Interviewer: The target is a methyltransferase family protein from Rhodobacterales, possibly just one domain of it: MMATDTTPSRRATPDDVIATYDAVGPEWAKARDRRLIERRWVDRMLAAAPRNGGRRRVLDLGCGSGAPIAQYVADRGAEVTGVDASRVMLGLFQKNLPRARAFHHDMRGLRLSEKFDAILAWDSFFHLSGPDQQSMFPTFAEHAAPGCALMFTSGPSAGTAIGDVAGKPIFHESLSPKTYKGLLEMHGFKPLAFIPEDPDCGMHSVWLARFDGLPREEGPKPANKG

The starting binder is a nanobody of 126 residues: EVQLVESGGGLVQPGGSLRLSCAASGRIGSVNIQAWYRQAPGKGRELVAGMIVERIDIYADSVKGRFTISRDNAKNTLYLQMNSLRPEDTAVYYCVARWPNKDGIFPLDDNRKFYWGQGTLVTVSS

Structure prediction before any mutation:
């Protein structure tokens, strides 16, 4: 039996995230701001995304209830696929977007065997540990069609923090901006924008990038290519 | 003028080891990113290992535990130690580097480009 003189006062680990959203998901969704303060960033992502036959396929990682962001994306005519590891949150997503595809799956290790024109991870990606975040970049690239827009939120600087979701503690981690830039570039993404603590977006730190494929060559061409 | 010169490739039996080297010349100072990519016959280029300024080392899943990236700052040389080699590691290995631009701000333009070496062939076969 653990001694009672030490109570974890603010522990939240990456492993607690799913259970926390399962417990407070409906309360969180009910309290959600519906003004869509994110609209300018979402419009920017959609404008950067390629149109395959006039359509845009959008992957929403950690999609939550889908309101208001995924609903707006769908209203703009995009095909939304939502992925969330919380059954509770995904249930809300399916009610809010009955025509969207929904997958109950952890974003870590995701293999849908298809490509998307945009990949969105809004207030979801930073719940992963630093090493898990690093491992997501190959996953982003595997699901990216040529020209795919990738948009995710992070912290403004490297570190861990305990956030709050409907009164419960929740894990946050951010890598440094230089590290994210390096991870993006190494995996074929060109950073298009990064605004730390954007005052026009509720102080979110937002990344937008485009999938160009592997880094372009400079200097001498490889000897085995003519 | 920046040049990256790889060395250390060759023929090795399965289970063997090689150490690749990449010497940089023509530009003095800290690099932002250094990496090894490889291209096997009939396949596209893929990231093998990378090193970011804050000493973050990343590896492709297929090489974790077998390959180690490292750098000798005094010699301005990047290394890839490859152990427990397998036939599927057969490829041309390229050294890649990028230096920070001088404006110091996180730029979003495309004037920051990667420099690629000529490549060094690694063949793993019996």
């Amino acid at each position: 039996m653990m001694a009672t003189d030490t109570t974890p006062s603010r522990r939240a680990t990456p492993d607690d995230v799913i259970a926390t959203y399962d417990a407070v998901g409906p309360e969180w969704a009910k309290a959600r701001d519906r003004r869509l303060i994110e609209r300018r960033w979402v419009d920017r992502m959609l404008a950067a995304a390629p149109r395959n036959g006039g359509r845009r396929r959008v992957l929403d990682l950690g999609c939550g209830s889908g309101a208001p962001i995924a609903q707006y994306v769908a209203d703009r005519g995009a095909e939304v696929t939502g992925v969330d590891a919380s059954r509770v949150m995904l249930g809300l997503f399916q009610k809010n977007l009955p025509r969207a595809r929904a997958f109950h799956h952890d974003m870590r290790g995701l293999r849908l065997s298809e490509k998307f024109d945009a990949i969105l991870a809004w207030d979801s990606f930073f719940h992963l540990s630093g090493p898990d975040q690093q491992s997501m970049f190959p996953t982003f690239a595997e699901h990216a069609a040529p020209g795919c827009a990738l948009m995710f939120t992070s912290g403004p600087s490297a570190g861990t923090a305990i956030g709050d979701v409907a009164g419960k503690p929740i894990f946050h981690e951010s890598l440094s901006p230089k590290t994210y830039k390096g991870l993006l570039e190494m995996h074929g993404f060109k950073p298009l924008a990064f605004i730390p603590e954007d005052p026009d977006c509720g102080m979110h730190s937002v990344w937008l990038a485009r999938f160009d494929g592997l880094p372009r060559e400079e200097g001498p061409k490889p000897a085995n290519k003519g | 003028e920046v040049q990256l010169v790889e060395s250390g490739g060759g023929l090795v039996q399965p289970g063997g080891s090689l150490r690749l080297s990449c010497a940089a010349s023509g530009r003095i100072g800290s690099v932002n990113i250094q990496a090894w990519y490889r291209q096997a016959p009939g396949k596209g280029r893929e990231l093998v290992a990378g090193m970011i300024v804050e000493r973050i080392d990343i590896y492709a899943d297929s090489v974790k535990g077998r390959f180690t990236i490292s750098r000798d700052n005094a010699k301005n040389t990047l290394y890839l130690q490859m152990n427990s080699l397998r036939p599927e590691d057969t490829a041309v290995y390229y050294c890649v580097a990028r230096w920070p631009n001088k404006d110091g701000i996180f730029p979003l333009d495309d004037n920051r480009k990667f420099y690629w070496g000529q490549g060094t062939l690694v063949t793993v076969s019996s």

Where do they meet?

Designer: Every structure and binding verdict here is computed, not measured. Numbering is sequential along each chain, with no antibody scheme.

The site centres on the target's helix from Pro177 to His187. The binder's CDR1 and CDR2 isoleucines cover target Thr179, Gly182, Leu183 and Met186. CDR3 meets the helix's charged Lys181 and Glu185 and a neighbouring strand, while the framework reaches a target loop around Pro215. Each design edits the template, meaning the best design so far.

Interviewer: What happens with Ile56His and Ile58Tyr together in CDR2?

Designer: That design is less likely to bind, by the model. In the template, Ile56 rests against target Thr179, and Ile58 against target Leu183 and Met186. The edited binder has no reliable placement. Larger, more polar rings may fit this mostly nonpolar patch poorly, though neither edit is tested alone.

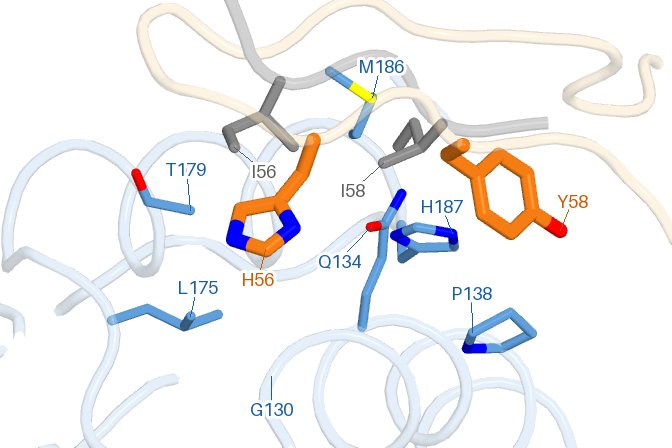
Ile56His and Ile58Tyr, with old side chains gray, new ones orange, and target residues, including Thr179 and Met186, blue. These views use one predicted model apiece and draw its polar contacts as dashes; a bond that most other predictions lack is treated as absent in the text.

Interviewer: And Phe114Asp, in CDR3?

Designer: By the score, it is inferior. Phe114 lies against target Glu185 and Pro215, whereas the aspartate design cannot be placed with confidence. Aromatic rings pack well on proline, so losing the ring is a plausible cost, as is bringing an acid near Glu185.

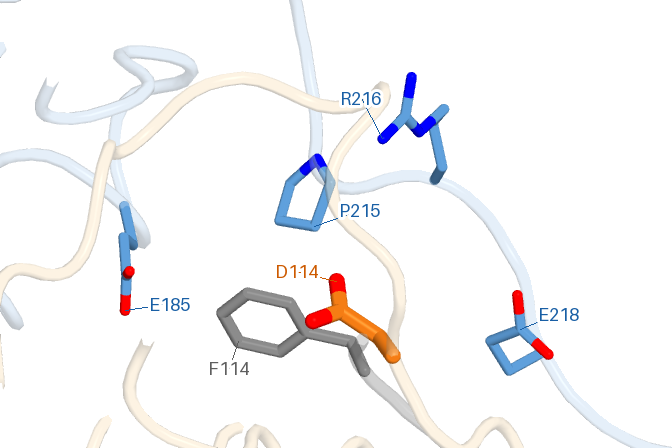
Phe114Asp laid onto the template's pose, beside target Glu185 and Pro215.

Interviewer: What about the neutral version, Phe114Asn?

Designer: It too is inferior by the score, and its pose is uncertain. Since asparagine has no charge, repulsion cannot explain both results. The shared loss is probably the ring's fit against target Glu185 and Pro215.

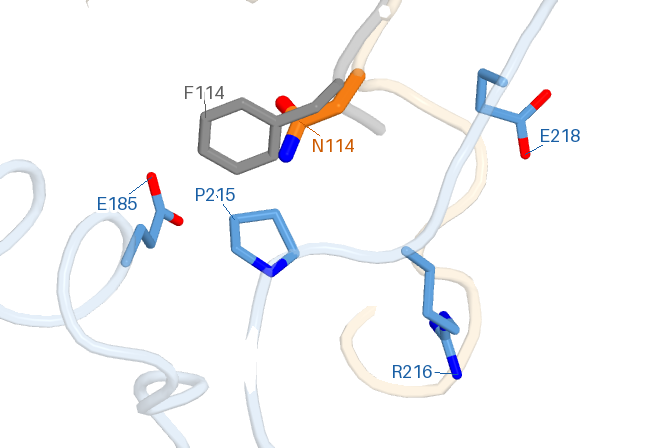
Phe114Asn laid onto the template's pose, beside target Glu185 and Pro215.

Interviewer: How does Asp110Glu fare?

Designer: The model rates it less likely to bind. Asp110, in CDR3, only grazes target Lys190, and glutamate keeps the charge while adding one carbon. No dependable pose emerges, and so faint a contact does not explain why.

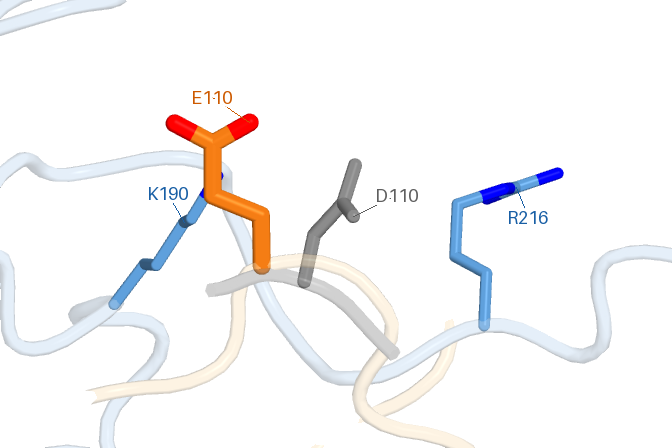
Asp110Glu near target Lys190 and Arg216.

Interviewer: And the same exchange in CDR2, Asp57Glu?

Designer: This design is inferior by the score. Asp57 hardly reaches target Gln134, and the glutamate version has no trustworthy pose, so the contacts leave the cause open.

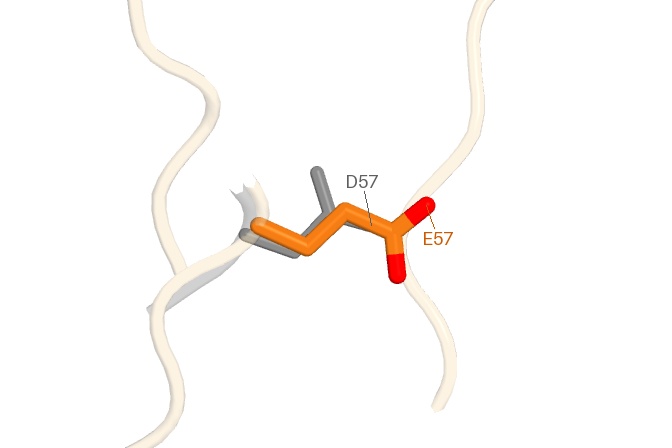
Asp57Glu, with no target residue close enough to draw.

Interviewer: What about a smaller residue there, Asp57Ser?

Designer: That is also less likely to bind, by the model, which again cannot settle on a placement. With both a longer acid and a small neutral residue doing worse, Asp57 may help shape CDR2, but that is an inference.

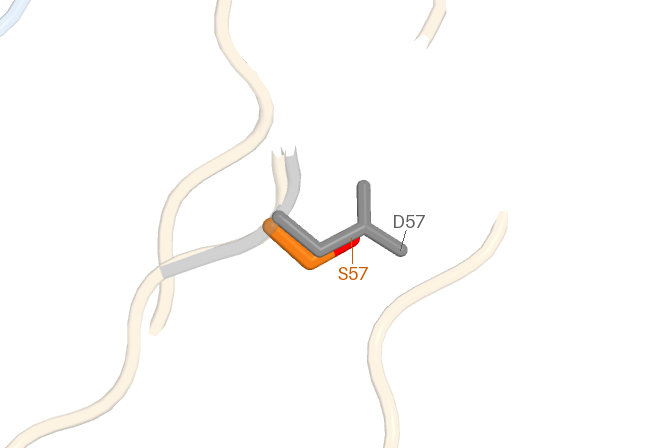
Asp57Ser, with no target residue within drawing range.

Interviewer: What comes of pairing Glu54Asp with Lys113Phe?

Designer: The score ranks the pair inferior. Glu54, in CDR2, hydrogen bonds to target Ser176 and Thr179, while Lys113, in CDR3, brushes target Glu218. The new contacts are uncertain. Aspartate may be too short to keep those bonds, but either edit could be responsible.

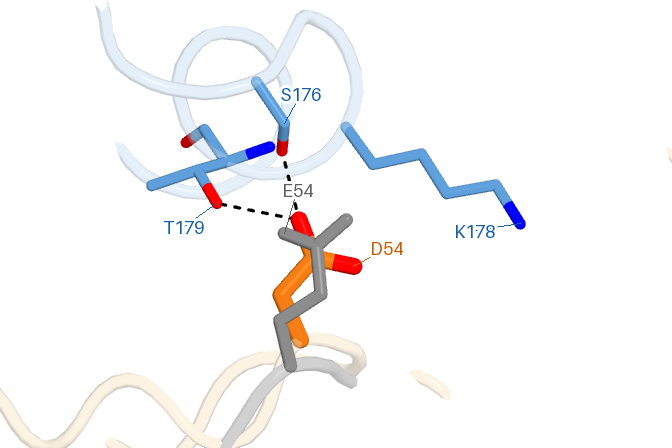
Glu54Asp near target Ser176, Lys178 and Thr179.

Interviewer: How about Arg98Trp, in CDR3?

Designer: Binding is less likely, by the model. Arg98 forms a salt bridge with target Glu185, although it also sits near the target's positive Lys181. The tryptophan design finds no convincing pose, perhaps because a bulky neutral ring cannot replace that bridge.

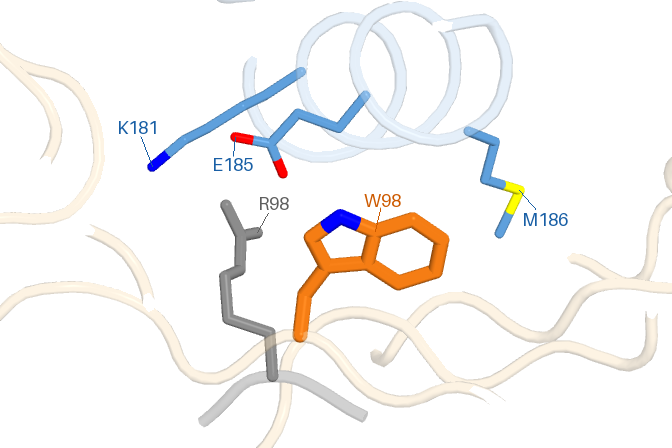
Arg98Trp beside target Lys181, Glu185 and Met186.

Interviewer: What does Ile52Asn do?

Designer: It gives a design that is inferior by the score. Ile52, in CDR2, spans target Thr179, Gly182, Leu183 and Met186, and with asparagine the placement becomes unreliable. Glycine leaves room for a nonpolar side chain to lie close against the helix, and burying an amide there is probably costly.

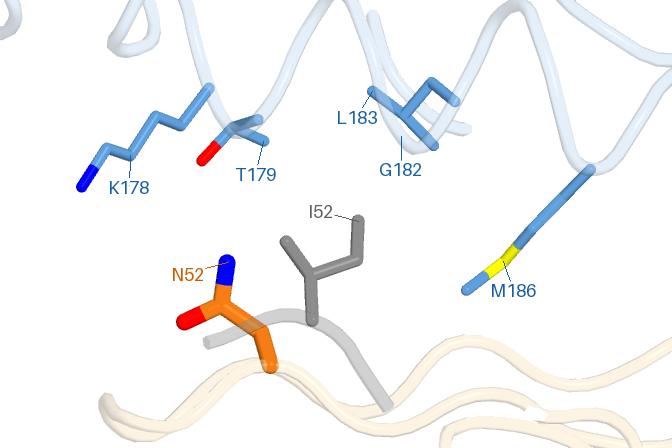
Ile52Asn laid onto the template's pose, beside target Thr179, Gly182, Leu183 and Met186.

Interviewer: And Pro107Glu with Phe114Tyr?

Designer: Together they make the nanobody less likely to bind, by the model. Binder Pro107 only skims target Lys181, while Phe114 covers target Glu185 and Pro215. No firm pose shows what the replacements do. Losing proline could loosen CDR3, or tyrosine's hydroxyl could fit badly, and this design cannot separate the two.

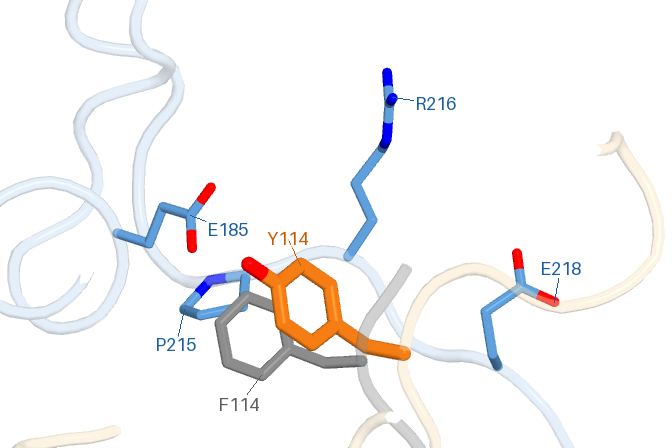
Phe114Tyr laid onto the template's pose, beside target Glu185 and Pro215.

Interviewer: What about Arg98Lys?

Designer: It is far superior by the score and replaces the starting binder as the template. Lys98 keeps the bridge to target Glu185 and remains near target Lys181, so the visible changes lie elsewhere. Binder Lys64 gains a hydrogen bond to target Ser135, binder Asp110 gains a salt bridge with Lys181, and binder Arg112 no longer sits near that like charge. The smaller positive side chain may let CDR3 settle more comfortably.

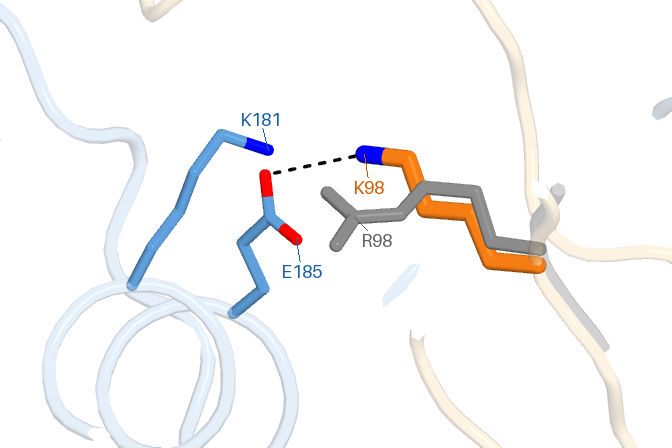
Arg98Lys beside target Lys181 and Glu185.

Interviewer: How does Asn32Trp, in CDR1, fare?

Designer: By the model, it is more likely to bind, so it joins Lys98 in the template. Asn32 has no consistent contact with the target, whereas Trp32 lies across target Lys181, Gly182 and Glu185. The broad ring plausibly fills the space over the glycine and meets the carbon stems of the charged residues. Binder Ile105 also gains a backbone hydrogen bond to Lys181, and Lys98 is no longer close to that charge, though binder Leu47 loses contact with target Met186.

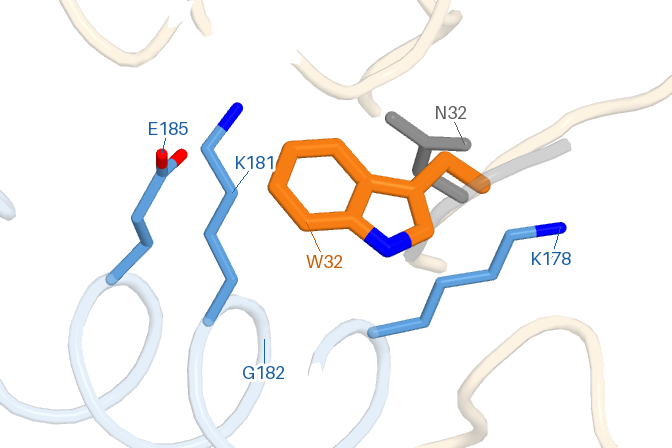
Asn32Trp beside target Lys178, Lys181, Gly182 and Glu185.

Interviewer: And Phe114Ile?

Designer: That design is far inferior by the score. Where phenylalanine rests on target Glu185 and Pro215, isoleucine only just reaches target Pro220. Binder Phe106 also loses its packing against target Lys181, and binder Lys98 is near that like charge again. Being nonpolar seems insufficient here: the position probably needs the ring's reach and flat face.

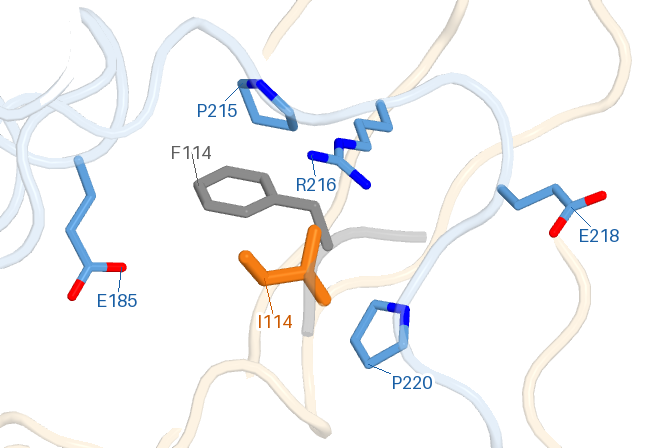
Phe114Ile near target Glu185, Pro215 and Pro220.

Interviewer: What happens with Arg55Glu and Lys113Leu together?

Designer: The design is far more likely to bind, by the model, and both edits enter the template. Arg55, in CDR2, has no lasting contact, but Glu55 hydrogen bonds to target Ser176 and Thr179 and lies against target Lys178. An acid should suit the start of a helix, especially beside a lysine. Leu113 packs against target Glu218, as Lys113 does in the preceding template.

Nearby, binder Ile52 gains packing and binder Val53 a backbone hydrogen bond, both with Lys178, and binder Ile56 reaches target Gln134. Binder Asp110 is also no longer near the like charge of target Glu185. The new contacts cluster in CDR2, but neither edit is isolated, so the credit belongs to the pair.

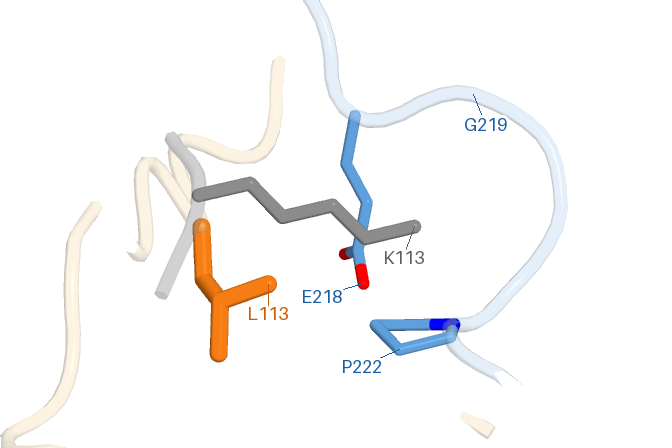
Lys113Leu near target Glu218, Gly219 and Pro222.

Interviewer: And Ile33Ser with Phe114Trp?

Designer: The score finds that design inferior, and the template stays. Binder Ile33 rests on target Met186, which serine scarcely reaches, while Trp114 keeps the contacts with target Glu185 and Pro215. Binder Asp109 gains a salt bridge with target Lys190, but binder Trp32, Ile52 and Ile105 lose packing against target Gly182, Met186 and Lys178, respectively. A looser fit along the helix may be the cost, and either edit could cause it.

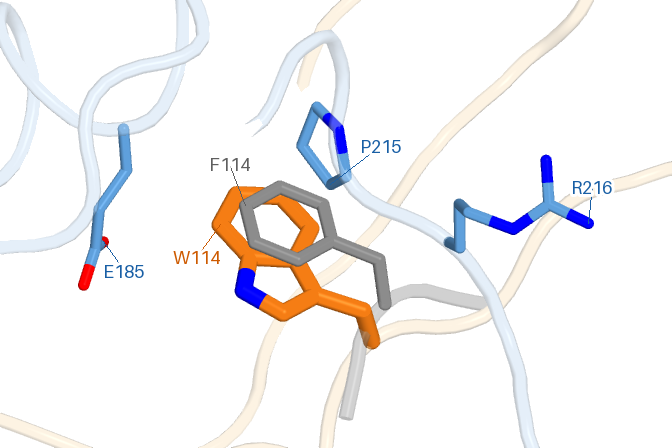
Phe114Trp beside target Glu185, Pro215 and Arg216.

Interviewer: Which design ranks best overall?

Designer: The one carrying Asn32Trp, Arg55Glu, Arg98Lys and Lys113Leu. It is far superior to the start by the score, and its interface is predicted with confidence. Its sequence is: EVQLVESGGGLVQPGGSLRLSCAASGRIGSVWIQAWYRQAPGKGRELVAGMIVEEIDIYADSVKGRFTISRDNAKNTLYLQMNSLRPEDTAVYYCVAKWPNKDGIFPLDDNRLFYWGQGTLVTVSS

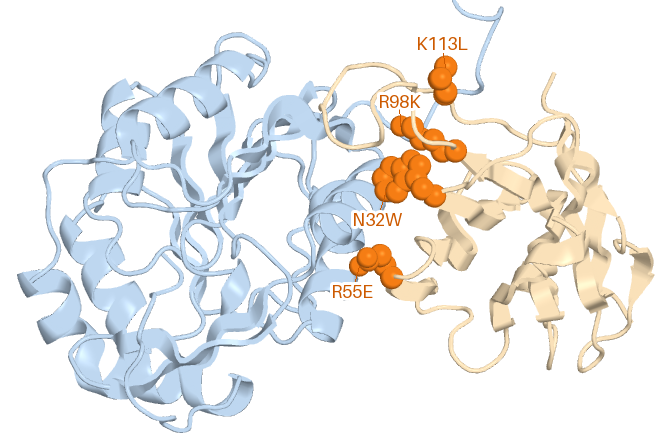
The whole final complex, with the target pale blue, the binder pale orange, and side chains that differ from the start as orange spheres.

Interviewer: So what does this target want from a binder?

Designer: The predictions favor nonpolar cover along its helix, from binder Trp32 and isoleucines at 33, 52, 56 and 58. They favor lysine at binder position 98 to pair with target Glu185, and glutamate at 55, bonding to target Ser176 and Thr179, in combination with leucine at 113. Binder Phe106 and Leu108 extend the packing onto the target's strands, while binder Tyr37, Phe114 and Trp116 set aromatic rings around target Pro215.

They disfavor asparagine at binder position 52, tryptophan at 98, and losing the ring at 114. Binder Asp57 and Asp110 also seem best kept, since even glutamate ranks lower at either position despite their faint starting contacts.